# Changing an antibody Fv against UPF0235 protein DER70_07610

The target was UPF0235 protein DER70_07610 from Lentisphaerota.

Target sequence: MNSDELSQALKSADGGVILSCHVQPNASRTAVSGMYGAELKIALKSPPVDGKANKELCRFLTDTFKLSSSSAEVISGHASRKKRVFLRGVALQQVLREFAS

Starting Fv, numbered sequentially along each chain: VH: EVQLQESGPSLVKPSQTLSLTCSVTGDSVTSNGWSWIRKFPGNKLEYMGYINPNGGTSYHPSLKSRISITRDTSKNQHYLQLSSVTTEDTATYYCANFGLQYWGEGTLVTVSA VL: DIVLTQSPATLSVTPGDSVSLSCRASQSVDLMLHWYQQKSHESPRLLIKYISRRVSGIPSRFSGSGSGTDFTLSINSVETEDFGMYFCQQSWQPPSTFGGGTKLEIK

The predicted pose of the binder on its target:
Amino acid sequence: MNSDELSQALKSADGGVILSCHVQPNASRTAVSGMYGAELKIALKSPPVDGKANKELCRFLTDTFKLSSSSAEVISGHASRKKRVFLRGVALQQVLREFAS
Amino acid sequence: EVQLQESGPSLVKPSQTLSLTCSVTGDSVTSNGWSWIRKFPGNKLEYMGYINPNGGTSYHPSLKSRISITRDTSKNQHYLQLSSVTTEDTATYYCANFGLQYWGEGTLVTVSA
Amino acid sequence: DIVLTQSPATLSVTPGDSVSLSCRASQSVDLMLHWYQQKSHESPRLLIKYISRRVSGIPSRFSGSGSGTDFTLSINSVETEDFGMYFCQQSWQPPSTFGGGTKLEIK
Repeated sequence: MNSDELSQALKSADGGVILSCHVQPNASRTAVSGMYGAELKIALKSPPVDGKANKELCRFLTDTFKLSSSSAEVISGHASRKKRVFLRGVALQQVLREFAS
Repeated sequence: EVQLQESGPSLVKPSQTLSLTCSVTGDSVTSNGWSWIRKFPGNKLEYMGYINPNGGTSYHPSLKSRISITRDTSKNQHYLQLSSVTTEDTATYYCANFGLQYWGEGTLVTVSA
Repeated sequence: DIVLTQSPATLSVTPGDSVSLSCRASQSVDLMLHWYQQKSHESPRLLIKYISRRVSGIPSRFSGSGSGTDFTLSINSVETEDFGMYFCQQSWQPPSTFGGGTKLEIK
């Protein structure tokens, strides 16, 4: 996916970036796997139970950007494949550099 | 557990620079963002600014010419400097993390002749 | 700057009453609206983040609701420990701003 496609899933807020994600639980590995419409498609190894997918999604994002575990939070869609995550401490361009090809 | 503690003078004269230190325990100063907030007499809160994990800063526009937020990774501290203070800068000053979940105890700074 | 207007400025209640505190934003703040409690001689305490998400350890009698520009903090059956100041805060657009606060006091 290119930067123009990826930017559709991103919104700057104060101190960070909101990521619109389409989550695919029960995957063989946790990774960004492209776009699903205007959402960033993210595969997760964990099952979609007891908030495990949300915790793994946030952990994946904070690990990727070397941030403390409190820097990412699911802000909507806690029980949905369609989730928004607020990632603190990064600029939109940092996210583009990391995930765009 | 993240803990924050402010330190610095409680009295500053007009036109001087206010300098405060925030000591951080329980987290690395470079793996999080750090904020300064002040509370004026009359219970008005102002978000003064923050420093990002990458060292970039963002400041309240009304303070931009007078404020500096910096950090020292070896001491695990971050700092507030506010130059050219007036009596209108009298407030309780707090340091906090980016999400404003962990706050220091606050330190009252009085600007008086 | 996004202005947050809190009302009422003061709310006098008896323990056991249920109350609602209002926060109105001058423009949409999406989900980026948060609530804090500050008791005398204490630091602010984050209660609710992202409109309605209670922070771990906050009693269930606190709840948040609203959308866009109009937000409410509700306290179901006020306890004596709940008296103090309540502030809303937006983190949607720089600079982040706080409301003017609502003082919750014993009648």

All structures and binding effects here were computed, so they are plausible estimates rather than measurements.

## Design 1: VH S31A

The prediction was that VH S31A left binding essentially unchanged. In CDR-H1, the serine had made a backbone-to-backbone hydrogen bond with S68 in a target loop. Alanine still bonded to that residue through its backbone, suggesting that the hydroxyl was dispensable. The starting design remained the current lead.

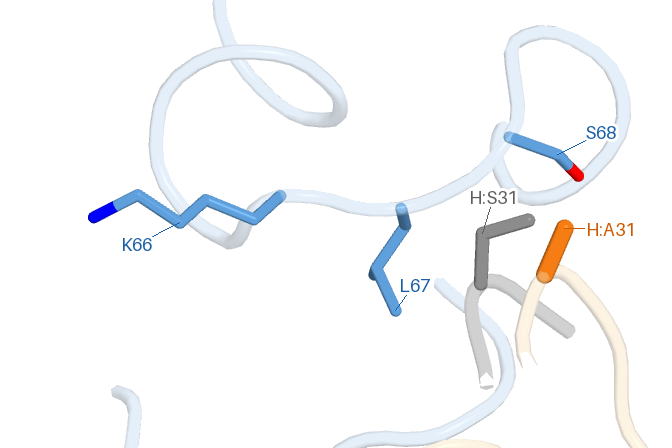
VH S31A beside target K66, L67 and S68, with the old side chain gray, the new one orange and target residues blue. Throughout, dashed lines are the polar contacts of just the one model drawn; the discussion ignores those that don't recur across predictions.

## Design 2: VH N52F and VL Q93E

With VH N52F and VL Q93E, predicted binding improved. In CDR-H2, the asparagine had only grazed target G15 and G89, whereas phenylalanine packed against both. Glycines leave the backbone exposed, offering a surface on which a ring can lie. In CDR-L3, the glutamine had brushed target D14, while glutamate formed a salt bridge with target K11.

Nearby, VH Y50 and VL S96 gained packing on target D14, although VH N32 lost its hydrogen bond to target S68. Either change could have driven the improvement, and both were carried forward in the new lead.

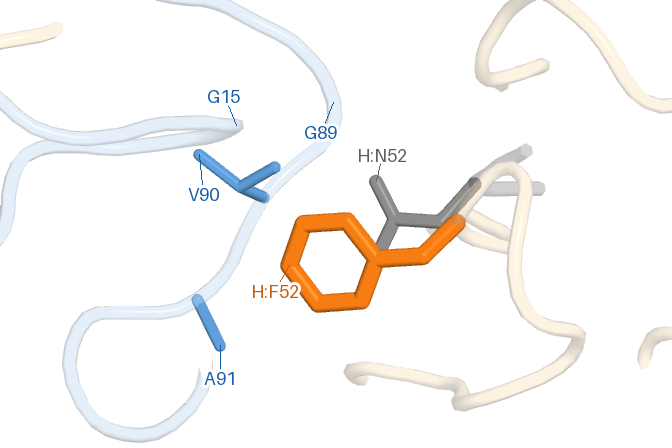
VH N52F with target G15, G89, V90 and A91.

## Design 3: VH G99R and VL D30S

According to the prediction, the variant with VH G99R and VL D30S bound worse than the current lead. The CDR-H3 glycine had scarcely reached target R88. Arginine packed on target S70 and R88 and formed a salt bridge with target E73, but also brought positive charge close to R88. In CDR-L1, serine reduced the salt bridge with target R84 to a hydrogen bond. Repulsion, the lost charge pair or both may have been responsible, and neither change was kept.

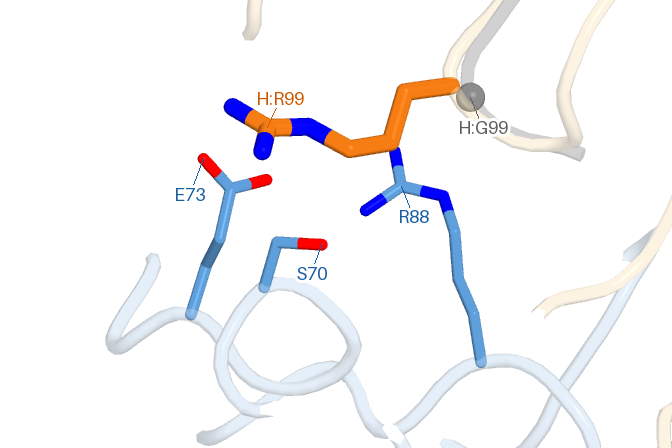
VH G99R with target S70, E73 and R88.

## Design 4: VH G99W and VL M32D

Once VH G99W and VL M32D were made, the predicted interaction was severely undermined. The complex could not be modelled with confidence, so the new contacts were unknown. The CDR-L1 methionine had rested on target I18 and F86, a hydrophobic patch poorly suited to aspartate. Tryptophan may also have been too large for the glycine's place near target R88. Both explanations remained conjecture, and the pair was discarded.

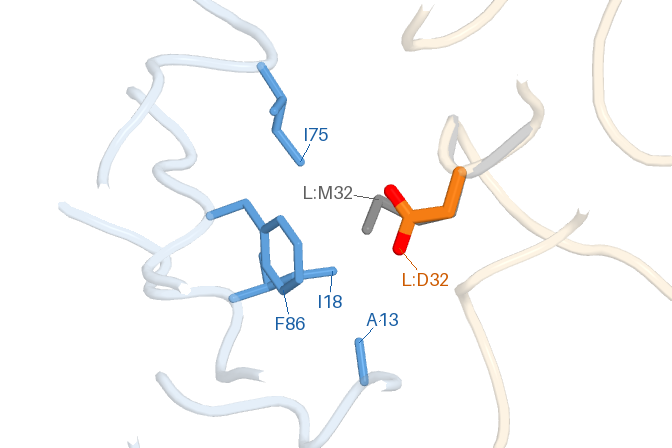
VL M32D laid onto the earlier design's pose, with target A13, I18, I75 and F86.

## Design 5: VH N32S and VL Y50Q

Against the current lead, VH N32S with VL Y50Q was predicted to give a poorer binder. The CDR-H1 asparagine had only a marginal contact with target S68, and serine made no steady contact. The CDR-L2 tyrosine had done much more, hydrogen bonding to target E73 and R88 while packing on target E73, I75 and F86.

Glutamine retained the bond to E73 and the packing on I75 but lost the rest, and VL S96 lost a hydrogen bond to target D14. Removing the ring seemed the likelier cause, though the pairing prevented a firm assignment. The lead stood.

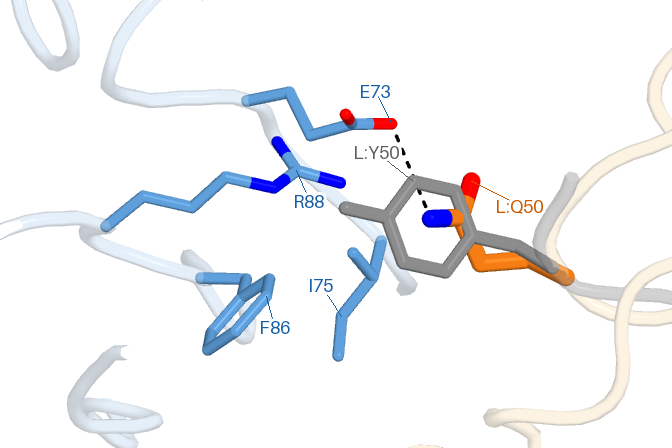
VL Y50Q with target E73, I75, F86 and R88.

## Design 6: VH Y50D and VH G99I

The expected effect of VH Y50D with VH G99I was weaker binding. The CDR-H2 tyrosine had packed on target D14 and G15, hydrogen bonding to D14 and to the G15 backbone. Aspartate gave up these contacts and placed a negative charge beside D14. VL S96 also lost its hydrogen bonds to that residue.

Isoleucine added packing on target R88, which glycine had hardly reached. Disruption around D14 was a plausible explanation, but a cost from replacing the glycine could not be excluded. Both changes were dropped.

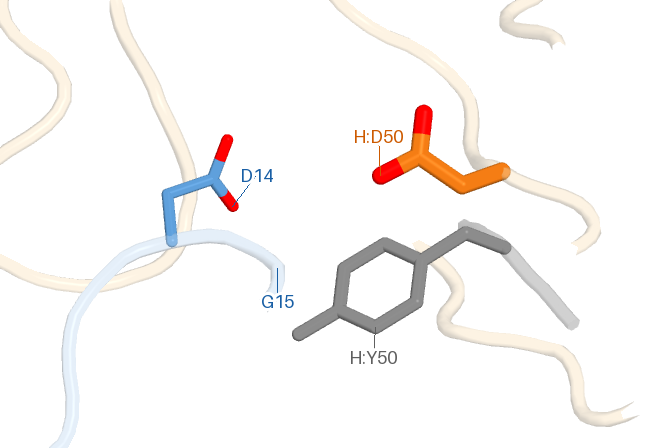
VH Y50D with target D14 and G15.

## Design 7: VH P53H

Modelled binding worsened with VH P53H. The CDR-H2 proline had packed on target L67 and G89. Histidine packed on target L67 and V90 and added hydrogen bonds to the backbone of target F65 and G89, so the contacts alone did not explain the decline. Proline may have held the loop in a useful shape, or burying a polar ring may have cost more than its bonds returned. Proline was retained.

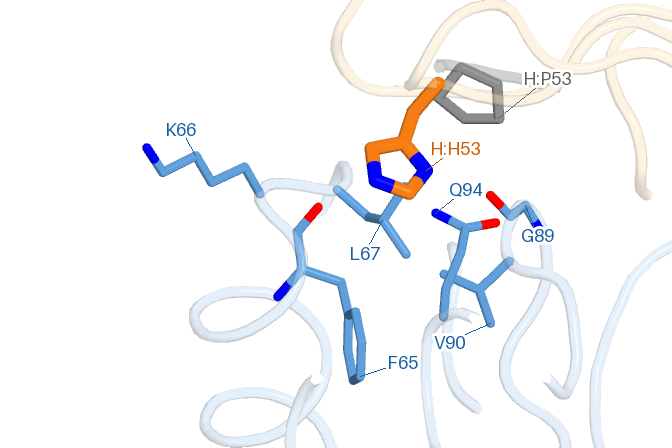
VH P53H with target F65, K66, L67, G89, V90 and Q94.

## Design 8: VH F98L

The VH F98L variant was predicted to bind better than the current lead. In CDR-H3, phenylalanine had packed on target G15, R88 and G89, while leucine packed only on R88. Elsewhere, VH N32 regained its hydrogen bond to target S68. The smaller side chain may have let neighbouring loops settle more comfortably, although its own contacts did not show why it helped. This design became the lead, now carrying VH N52F, VH F98L and VL Q93E.

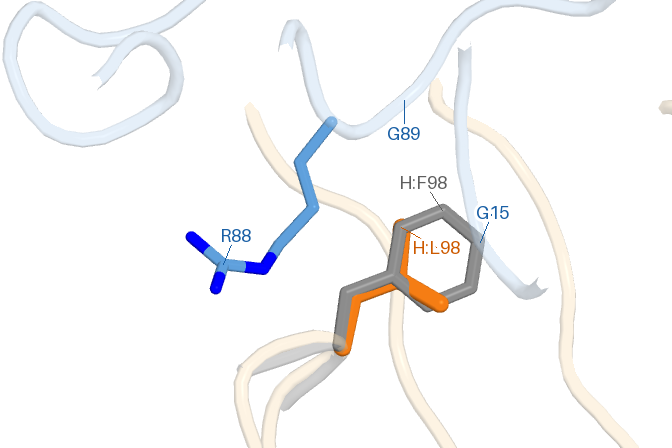
VH F98L with target G15, R88 and G89.

## Design 9: VH S31G

After VH S31G, the computed interaction was preserved at about the level of the current lead. Glycine made the same backbone-to-backbone hydrogen bond with target S68 as serine, and VH L98 picked up packing on target G15. Together with the alanine result, this suggested that the position worked through its main chain. The change was not adopted.

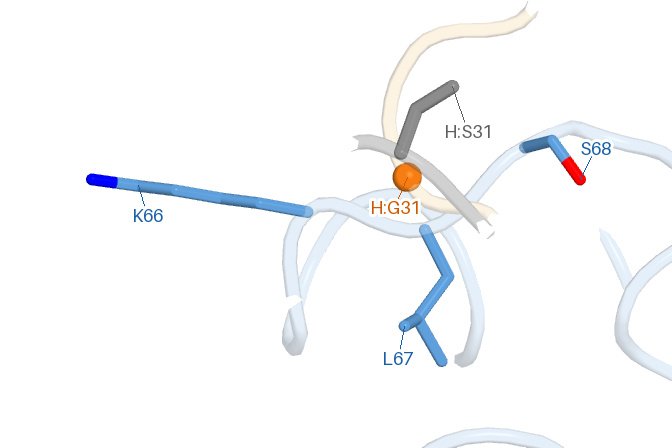
VH S31G with target K66, L67 and S68.

## Design 10: VH F52Y and VL Y50A

Compared with the current lead, VH F52Y and VL Y50A were predicted to leave the Fv a poorer binder. By this stage, VH F52 lay across target G15, G89, V90 and A91, and tyrosine kept all but A91. At VL 50, alanine retained only the packing on target I75, giving up target E73, F86 and R88. VL R53 also lost its hydrogen bond to the target V74 backbone. The contact losses pointed mainly to the alanine, though this design could not separate the changes. Neither was carried forward.

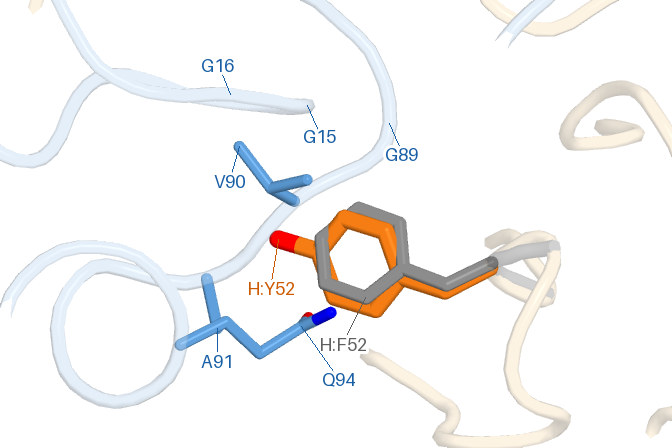
VH F52Y with target G15, G16, G89, V90, A91 and Q94.

## Design 11: VL I51A

The prediction for VL I51A was little change in binding. Neither isoleucine nor alanine at this CDR-L2 position made steady contact with the target, which probably explained the tolerance. VL L31 lost packing on target I75 and VH L98 gained packing on target G15, with no clear net effect. The lead was unchanged.

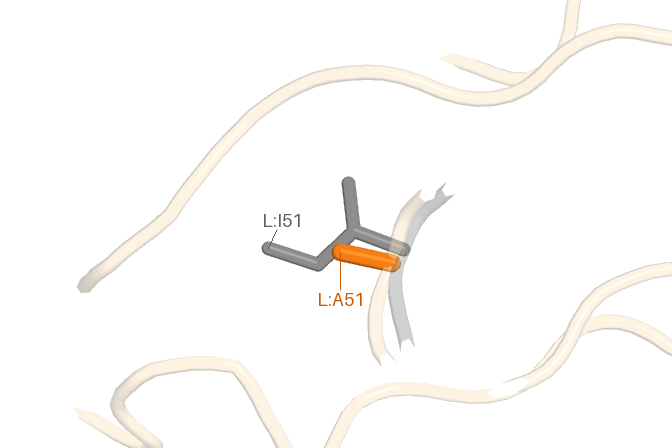
VL I51A, with no target residue close enough to be drawn.

## Design 12: VH L98I

Predicted binding held with VH L98I. Leucine had packed on target R88, whereas isoleucine packed on target G15. These isomers branch at different points, and the CDR-H3 site seemed to accept either shape in a medium-sized aliphatic side chain. With no clear gain, leucine stayed.

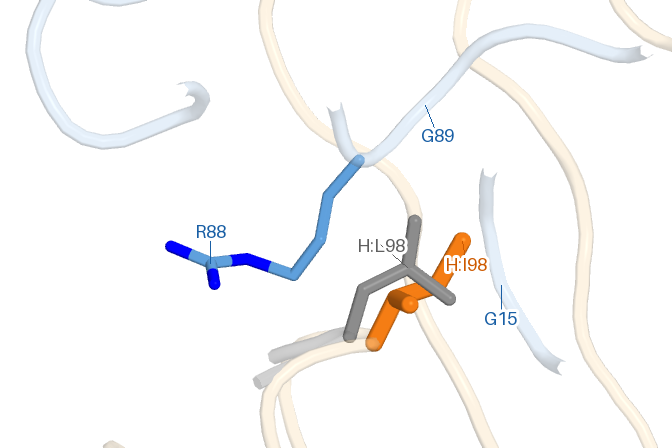
VH L98I with target G15, R88 and G89.

## Design 13: VL Y50K

According to the prediction, the VL Y50K variant bound less well than the current lead. Like tyrosine, lysine packed on target E73, I75 and F86, and it formed a salt bridge with E73. However, it replaced the hydrogen bond to target R88 with a close approach of like charges. Hydrogen bonds from VH N32 to target S68 and from VL S96 to target D14 also disappeared.

This single change showed that the position mattered in its own right. Glutamine, alanine and lysine all lacked the ring and the bond to R88, suggesting that a neutral, polar aromatic best suited this mixed-charge surface. Tyrosine was kept.

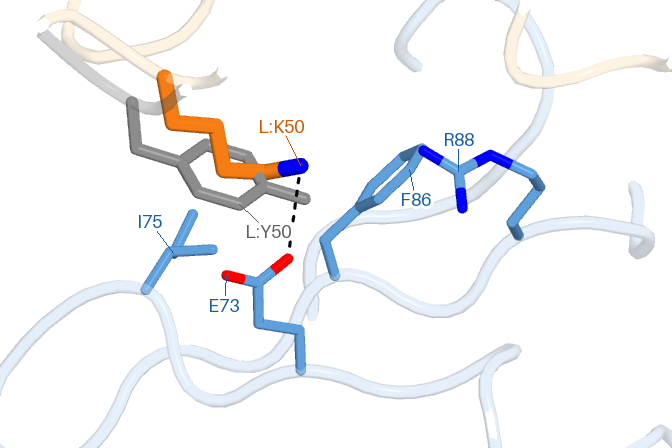
VL Y50K with target E73, I75, F86 and R88.

## Design 14: VH F52L

Once VH F52L was made, the modelled interaction remained much as in the current lead. Leucine kept the phenylalanine's packing on target G89, V90 and A91 but lost target G15, which VH L98 now touched. Hydrophobic coverage therefore seemed sufficient here without an aromatic ring. The lead retained phenylalanine.

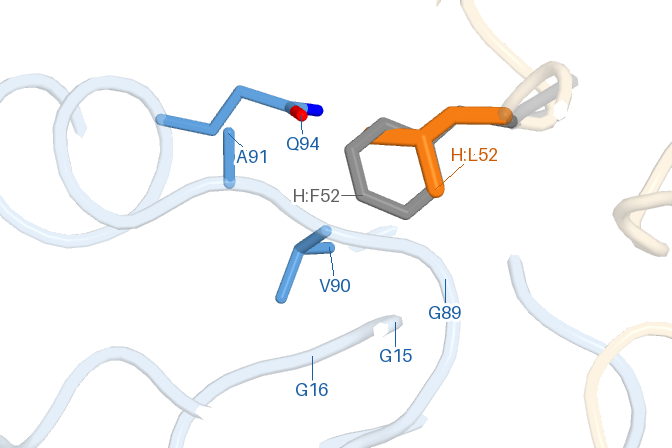
VH F52L with target G15, G16, G89, V90, A91 and Q94.

## Design 15: VH F52Y

Against the current lead, VH F52Y alone was predicted to give an equivalent binder. Tyrosine again packed on target G15, G89 and V90 without the phenylalanine's contact to A91, and its hydroxyl gained no hydrogen bond to the target. This tolerance implicated VL Y50A in the decline of design 10. The change was not adopted.

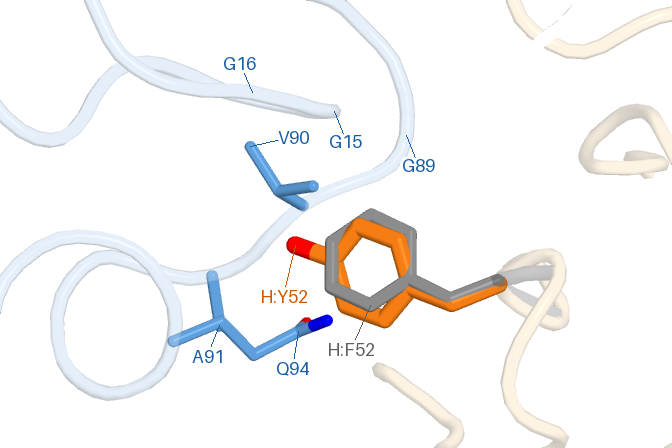
VH F52Y with target G15, G16, G89, V90, A91 and Q94.

## The final design

The best overall was design 8, carrying VH N52F, VH F98L and VL Q93E. It had a confidently modelled interface and was predicted to bind far better than the starting Fv.

Final sequence: VH: EVQLQESGPSLVKPSQTLSLTCSVTGDSVTSNGWSWIRKFPGNKLEYMGYIFPNGGTSYHPSLKSRISITRDTSKNQHYLQLSSVTTEDTATYYCANLGLQYWGEGTLVTVSA VL: DIVLTQSPATLSVTPGDSVSLSCRASQSVDLMLHWYQQKSHESPRLLIKYISRRVSGIPSRFSGSGSGTDFTLSINSVETEDFGMYFCQQSWEPPSTFGGGTKLEIK

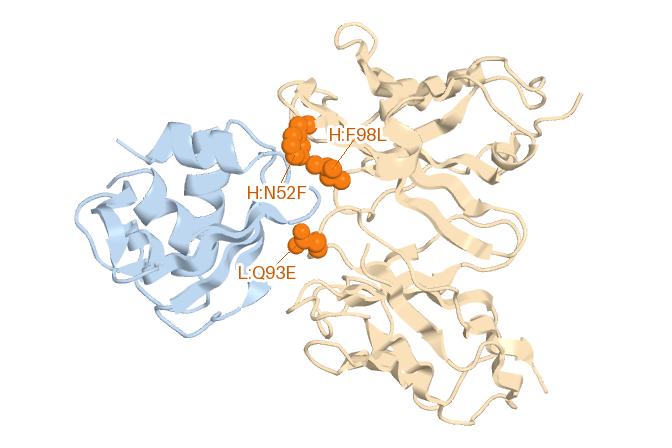
The whole final complex, with the target pale blue, the binder pale orange and side chains that differ from the start as orange spheres.

## What this target wants from a binder

On the target's strands, the predictions favored tyrosine at VL 50, bonding to target E73 and R88 while covering I75 and F86. The best design also placed hydrophobic VL M32 on target I18 and F86, and paired acidic VL D30 and VL E93 with target R84 and K11, respectively. Those three positions were varied only alongside other changes, so their individual worth was less certain.

At the target loops, the favored arrangement held D14 with hydrogen bonds from VH Y50, VL S91 and VL S96. Phenylalanine, leucine or tyrosine served at VH 52 over target G89 and V90, proline was preferred to histidine at VH 53, and leucine or isoleucine suited VH 98. VH 31 and VL 51 tolerated smaller side chains.

The predictions argued against positive charge beside target R88 and, more tentatively, against negative charge beside target D14 or on the I18 and F86 patch. Glycine remained the safest choice at VH 99, although every larger replacement had come with a second change.